Client: My target is the archaeal transcription factor Pcc1: MSSAPEAPKVRCTLRIEFPSNEEATRVHRAVELDNQGYVSTKVEGDAILAEIEASSLNSLLHTLDDLLSCTTLAEKIVTKKN

The starting binder is this nanobody: QVQLVESGGGLVQAGGSLRLSCAASGSVDINVLQGWYRQAPGKQRELVATISMFEKTNYADSVKGRFTISRDNAKNTVYLQMNSLKPEDTAVYYCRHFILEYGEIKFYWGQGTQVTVSS

This is the structural model for those sequences.
């Protein structure tokens, strides 16, 4: 772990609720494979809690865009019921 | 506090077109993702389309090629152009905004607009 100087950081939290723990777990598994070191996700009951940290607002927004697109797409798959 | 108002729903014949609008009022900070969902009677709500702040779009397979999502940032409005409508598109359509406020993502839903496609 580096103690290198860091620019001011921006952070965001996100809580996404699902109809059940099973669905939250399934979506979490689908998106966890793409998580980067600056994104933390976990399942809490029927929800996914995400914390995002970035060195700039623009980086934060790109990370949010990717995360929301992934979770929104995964939410569709769960609710579609194949 | 943000309020979303959908409009543009109604009754239309199969093969017809409708354009839905969702205008956001109030103080809108950063709108990260906007989308449309629909719910038919007795069915679960499903995603129809999303558009990100970086113009990336996603569509449900059932609407690809027929529906187009777009937005006008100056008006804080997102649109859904629905062409080649089918009876199975009959549902209440809801817009959803994901807004970054003070380090949190807040979810906002519209009240819904009915779309009915007759054969």

What is the site like?

Consultant: It combines a helical face of the target, roughly Leu57 to Lys80, with a strand from Arg11 to Glu17. The helical face mixes leucines with polar and charged residues. Numbering runs sequentially along each chain and follows no antibody scheme. Every structure here is computed rather than measured, so each effect on binding is a prediction.

Client: What does Ser52→Thr in CDR2 do?

Consultant: It outperforms the start in silico and becomes the working design. The starting nanobody has no reliable pose, whereas Thr52 hydrogen-bonds to target Asp65 and rests against both Asp65 and Ser69. Threonine keeps the hydroxyl and adds a methyl group, which may help orient it.

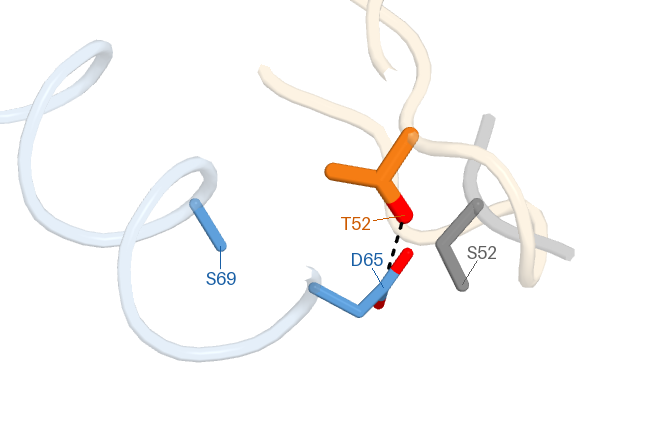
Ser52→Thr beside target Asp65 and Ser69, with the old side chain gray, the new one orange and target residues blue. Each close-up shows one of several predicted models, with close polar atoms joined by dashes; only those that persist from model to model count as bonds in the text.

Client: And Val32→Tyr in CDR1?

Consultant: That underperforms the working design in silico by a wide margin. Val32 sits against target Leu64 and Leu68, and with tyrosine no dependable pose emerges. The ring is probably too bulky for this hydrophobic spot, and valine stays.

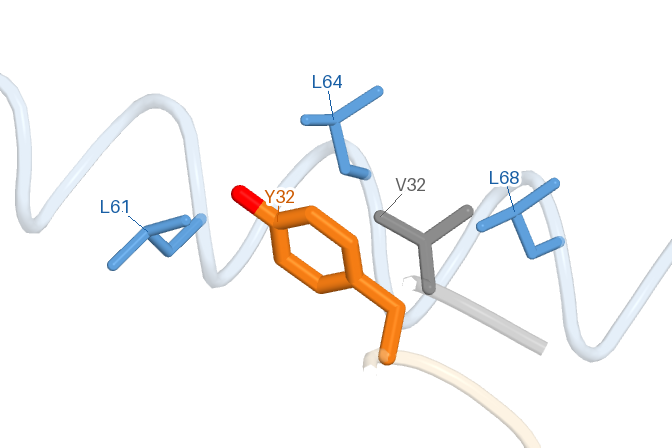
Val32→Tyr near target Leu61, Leu64 and Leu68.

Client: How does Lys56→Arg in CDR2 fare?

Consultant: Arginine outperforms lysine in silico and is kept. Lys56 forms salt bridges with target Asp65 and Asp66, while Arg56 bridges only Asp66, and both touch target Ser69. The benefit may lie elsewhere: binder Asp61 gains a salt bridge with target Lys76, Phe98 meets target Leu68, and Ile105 forms a backbone-to-backbone hydrogen bond with target Thr13.

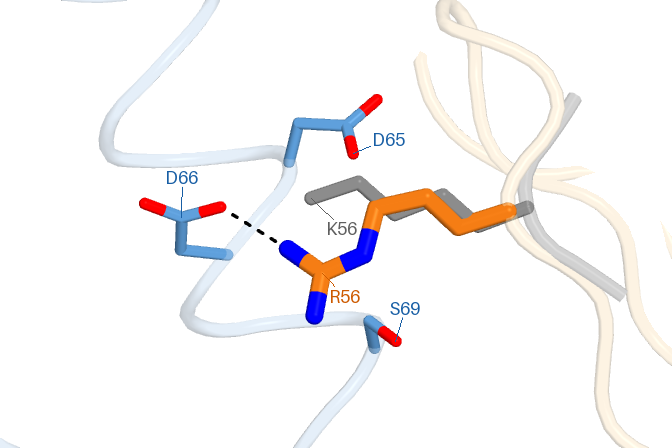
Lys56→Arg with target Asp65, Asp66 and Ser69.

Client: What about Phe54→Tyr + Arg56→Tyr?

Consultant: The pair underperforms in silico and is dropped. In the working design, Phe54 lies against target Leu61, His62 and Asp65, with its backbone hydrogen-bonded to Asp65, and Arg56 pairs with target Asp66. The variant cannot be placed with confidence. The added hydroxyl at 54, the lost charge at 56 or both could be responsible.

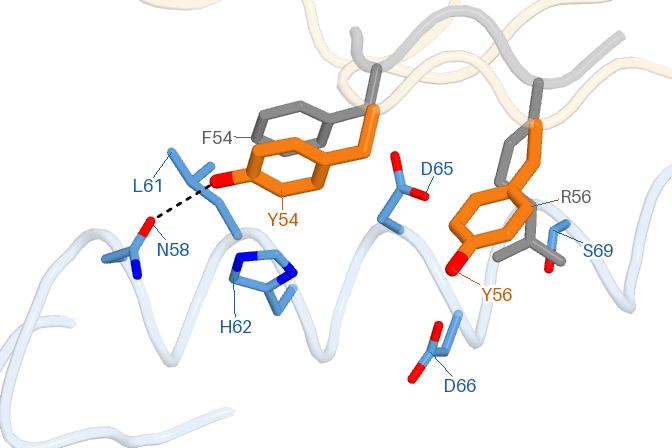
Phe54→Tyr + Arg56→Tyr near target Leu61, His62, Asp65 and Asp66.

Client: Next is Arg56→Lys + Phe98→Ile, spanning CDR2 and CDR3.

Consultant: In silico it underperforms heavily, so neither change is kept. Arg56's bridge to target Asp66 and Phe98's contact with target Leu68 give way to an uncertain pose. Lysine supports a pose in the earlier design containing Phe98, which suggests that losing the ring contributes.

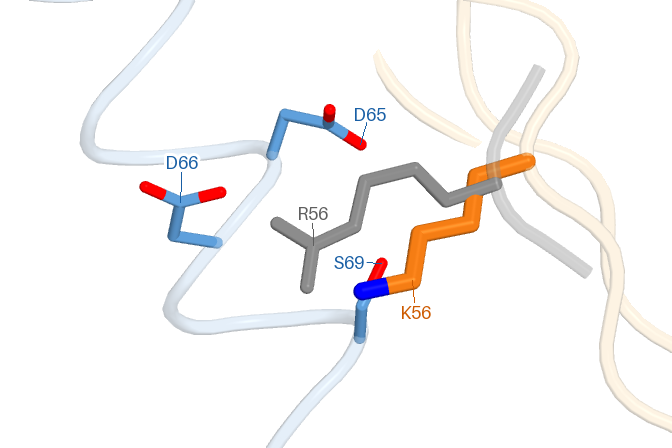
The Arg56→Lys change beside target Asp65, Asp66 and Ser69.

Client: What happens with Phe54→Thr alone?

Consultant: It underperforms sharply in silico, with no trustworthy pose, and Phe54 remains. A small polar side chain probably cannot cover the surface that the ring occupies across target Leu61, His62 and Asp65.

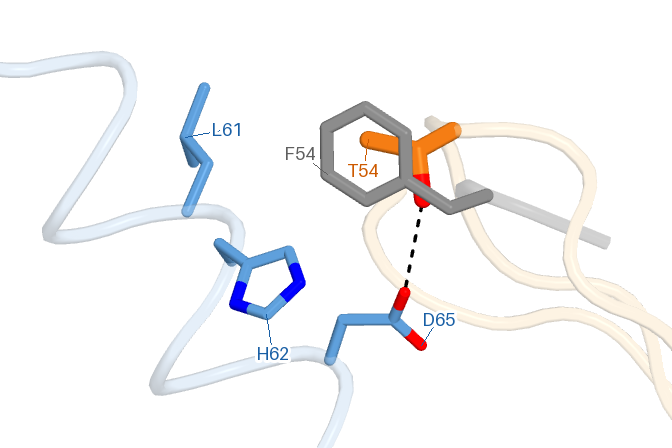
Phe54→Thr with target Leu61, His62 and Asp65.

Client: And Phe54→Tyr + Arg56→Leu?

Consultant: This underperforms by a large margin in silico and is set aside. No settled pose replaces the one in which Phe54 covers target Leu61 and His62 and Arg56 bridges target Asp66. Leucine cannot form a salt bridge, but its effect is not separated from the tyrosine's.

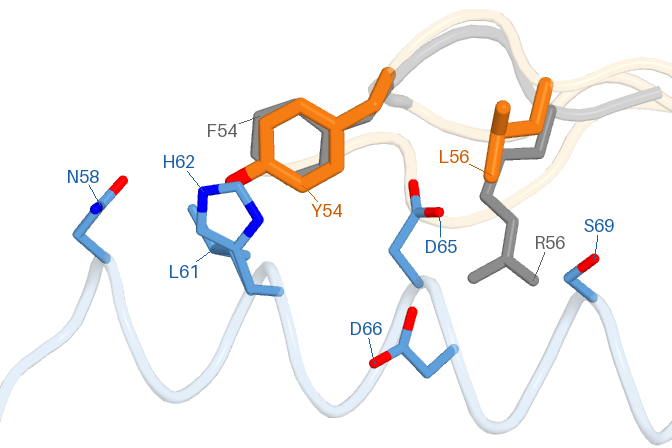
Phe54→Tyr + Arg56→Leu, laid onto the earlier design's pose, near target Leu61, His62, Asp65 and Asp66.

Client: How about Arg56→Phe by itself?

Consultant: Phenylalanine greatly underperforms arginine in silico, so Arg56 stays. Arginine bridges target Asp66 and touches Ser69, while the variant has no reliable placement. This single change suggests that the acidic patch favors a positive charge over a neutral ring.

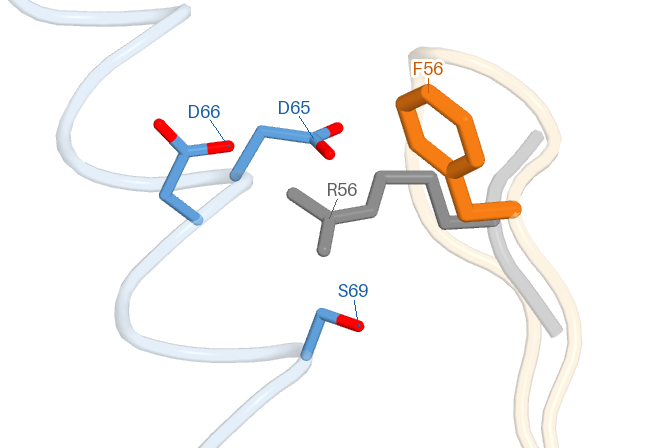
Arg56→Phe, laid onto the earlier design's pose, beside target Asp65, Asp66 and Ser69.

Client: What do Phe98→Ile + Phe107→Leu do in CDR3?

Consultant: Together they underperform in silico and are not carried forward. Ile98 still reaches target Leu68, but the pose shifts. Phe107 lies along target Leu14, Arg15 and Ile16, whereas Leu107 meets target Lys76 and Ile77. Binder Ile105 picks up target Thr79, but the losses include binder Tyr37's hydrogen bond to target Glu75. One or both rings may help hold the nanobody's orientation.

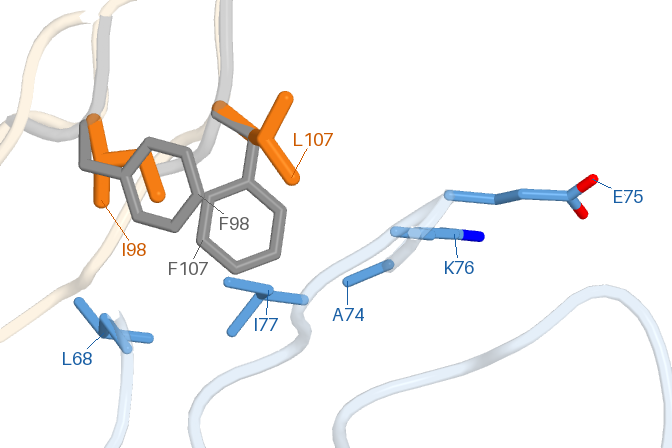
Phe98→Ile + Phe107→Leu, with the old binder laid onto the new pose, near target Leu68, Lys76 and Ile77.

Client: And the round with Phe54→Lys?

Consultant: Lysine underperforms in silico, leaving the working design as it is. The ring's packing on target Leu61, His62 and Asp65 is replaced by no clear pose. Despite the nearby aspartate, a positive charge apparently cannot stand in for that broad nonpolar surface.

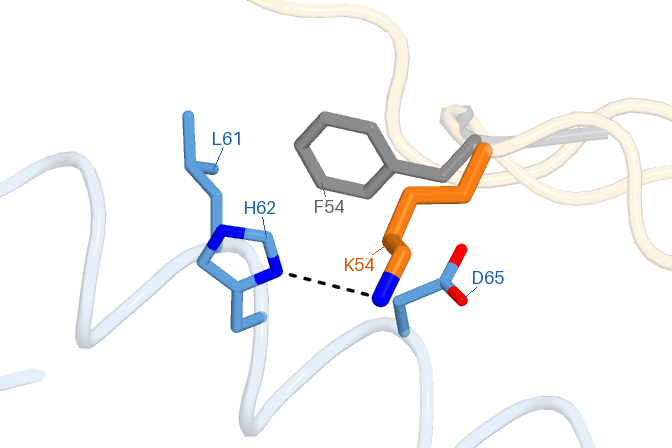
Phe54→Lys beside target Leu61, His62 and Asp65.

Client: What does Ile30→Ala in CDR1 give?

Consultant: A design that underperforms in silico, so isoleucine is retained. Ile30 touches target Leu57 and Leu61, while Ala30 makes no lasting contact. Its methyl group is probably too short to reach them.

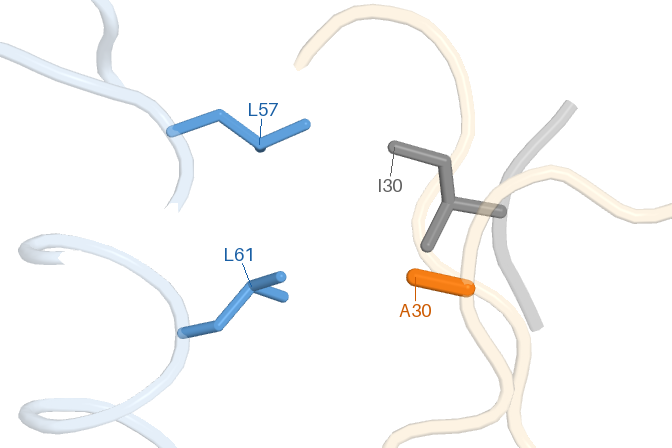
Ile30→Ala with target Leu57 and Leu61.

Client: How does Ile30→Phe + Thr52→Ile turn out?

Consultant: It underperforms severely in silico and is discarded, with no dependable pose. Isoleucine lacks the hydroxyl that Thr52 offers target Asp65, and phenylalanine might crowd target Leu57 and Leu61, where Ile30 fits. Neither change can be singled out.

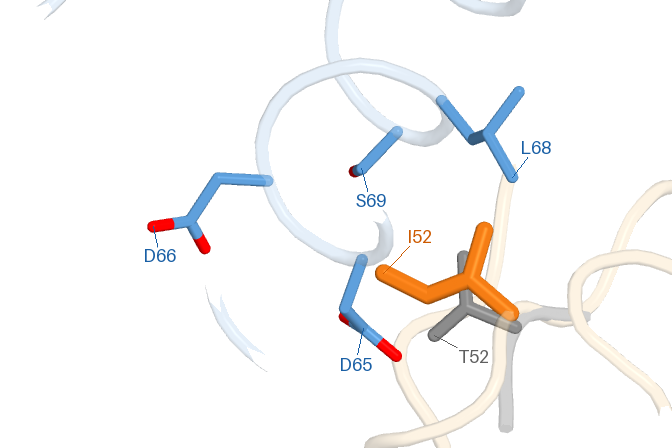
The Thr52→Ile change, laid onto the earlier design's pose, near target Asp65, Asp66, Leu68 and Ser69.

Client: What about Arg56→Ser + Arg96→Tyr?

Consultant: The combination underperforms in silico, and both arginines stay. Ser56 only grazes target Asp65, with no bridge to Asp66. In CDR3, Arg96 just brushes target Glu75, whereas Tyr96 rests on target Val78. The pose shifts, gaining contacts at target Ile77 to Thr79 but losing hydrogen bonds to Glu75 and Asp65. The new packing seems not to repay those losses.

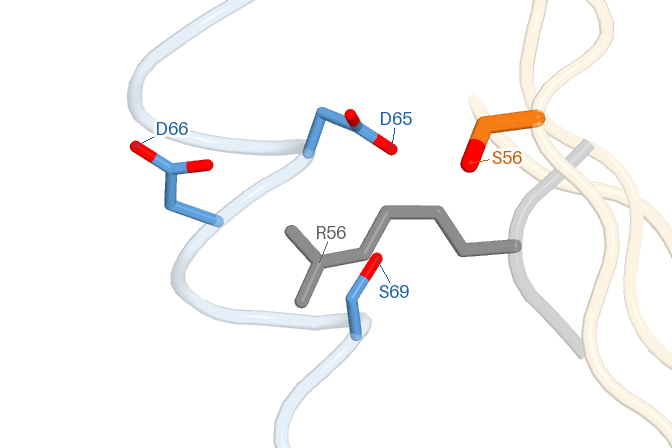
The Arg56→Ser change beside target Asp65, Asp66 and Ser69.

Client: And Met53→Leu + Ile105→Val, in CDR2 and CDR3?

Consultant: This pair outperforms the working design in silico and replaces it. Like methionine, Leu53 contacts target Leu61 and hydrogen-bonds through its backbone to target Asp65. Val105 keeps the backbone pairing with target Thr13 and the packing on Leu14 and Leu64, but no longer touches Cys12. These similar contacts do not explain the gain.

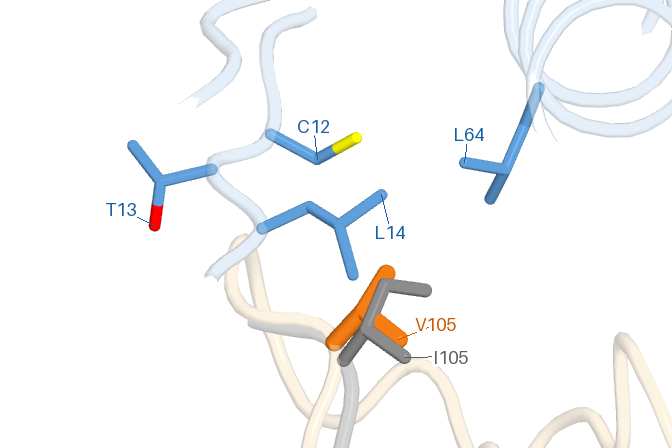
The Ile105→Val change with target Cys12, Thr13, Leu14 and Leu64.

Client: What comes of Leu33→Tyr + Phe107→Gln, in CDR1 and CDR3?

Consultant: The variant outperforms in silico, and both changes are adopted. Leu33 touches target Leu68 and Thr72, while Tyr33 keeps the first contact and hydrogen-bonds to Thr72. Phe107 by now only skims target Arg15 and Glu17, whereas Gln107 lies against Glu17 and hydrogen-bonds to it.

Binder Arg96 also gains a hydrogen bond to target Glu17's backbone, and Phe98 reaches target Ile16. Binder Asn58 trades its hydrogen bonds to target Ser69 and Thr72 for packing on Thr72. Better-matched polar groups may explain the result, though neither change earns the credit alone.

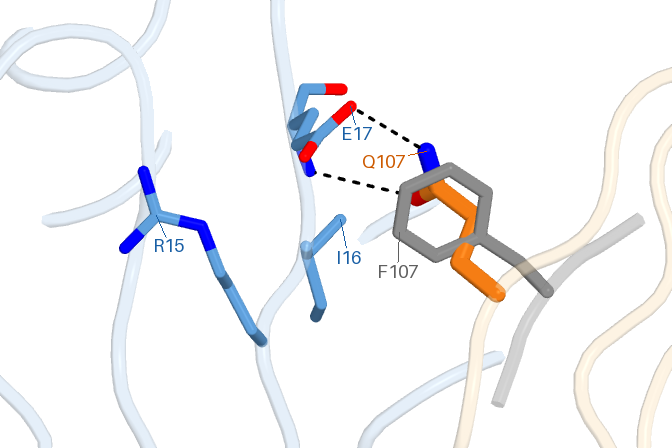
The Phe107→Gln change beside target Arg15, Ile16 and Glu17.

Client: How about Leu53→Ile + Arg56→Leu?

Consultant: In silico that underperforms by a long way, and it is not kept. Arg56 now bridges both target Asp65 and Asp66, while Leu56 holds no consistent contact. Ile53 scarcely reaches target Leu61 and Asp65, and the backbone hydrogen bonds from binder positions 53 and 54 to Asp65 disappear. Lost charge and branching close to the backbone could both unsettle CDR2.

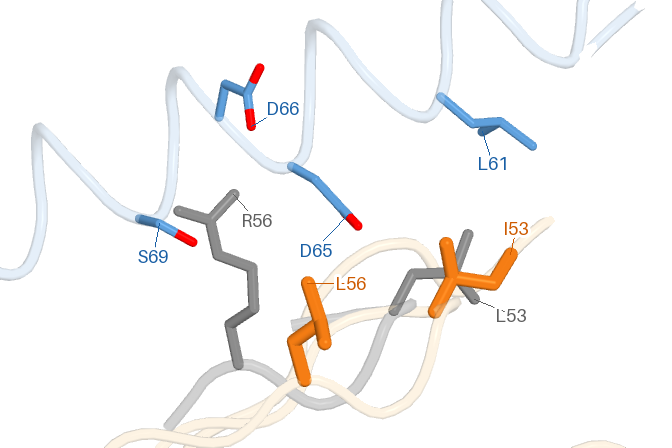
Leu53→Ile + Arg56→Leu near target Leu61, Asp65, Asp66 and Ser69.

Client: And Asn58→Ile in the binder's CDR2?

Consultant: Isoleucine outperforms asparagine in silico and joins the working design. Asn58 contacts only target Thr72, while Ile58 spans Ser69, Thr72 and Leu73. Framework Leu47 also meets target Lys76. With asparagine's hydrogen bonds already gone, a hydrophobic side chain probably uses this surface better.

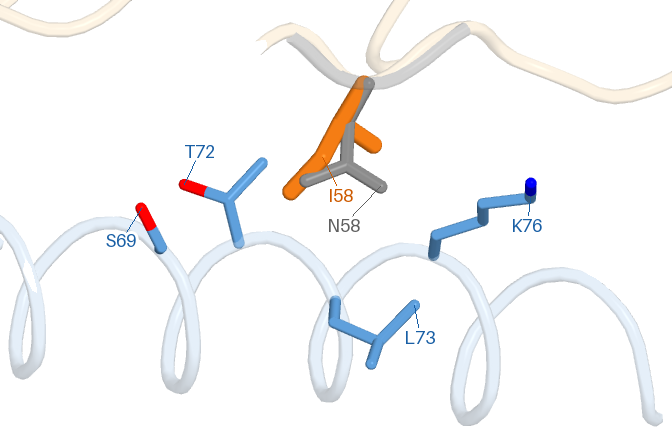
Asn58→Ile with target Ser69, Thr72, Leu73 and Lys76.

Client: Which design is best overall?

Consultant: The one carrying Leu33→Tyr + Ser52→Thr + Met53→Leu + Lys56→Arg + Asn58→Ile + Ile105→Val + Phe107→Gln. It far outperforms the start in silico and has a confidently predicted interface.

Its sequence is: QVQLVESGGGLVQAGGSLRLSCAASGSVDINVYQGWYRQAPGKQRELVATITLFERTIYADSVKGRFTISRDNAKNTVYLQMNSLKPEDTAVYYCRHFILEYGEVKQYWGQGTQVTVSS

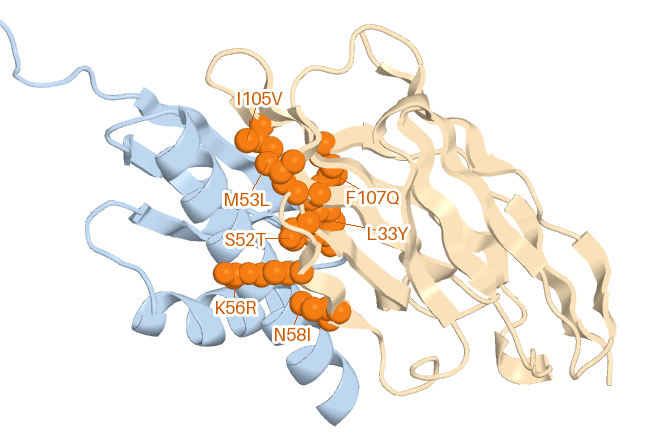
The final complex, with the target pale blue, the binder pale orange and side chains that differ from the start as orange spheres.

Client: So what does this target want from a binder?

Consultant: The predictions favor a CDR2 fitted around target Asp65 and Asp66, with a hydroxyl from Thr52, backbone hydrogen bonds from Leu53 and Phe54, and a positive charge from Arg56. They favor hydrophobic cover for the helical leucines: binder Ile30, Leu53 and Phe54 on target Leu61, binder Val32, Tyr33 and Phe98 on target Leu68, and binder Ile58 on target Leu73.

Along the strand, the best model pairs the backbones of binder Gly103 and Val105 with target Thr13, while Arg96 and Gln107 hydrogen-bond to target Glu17. On the helix, binder Tyr33 and Tyr37 hydrogen-bond to target Thr72 and Glu75 respectively, and binder Asp61 bridges target Lys76 and Lys80.

In the binder, the predictions argue against shrinking Ile30, putting a bulky ring at 32, replacing Phe54 with a small polar or charged residue, and removing the charge at 56. They also lean toward keeping Thr52's hydroxyl and Phe98's ring, though that evidence comes only from paired changes.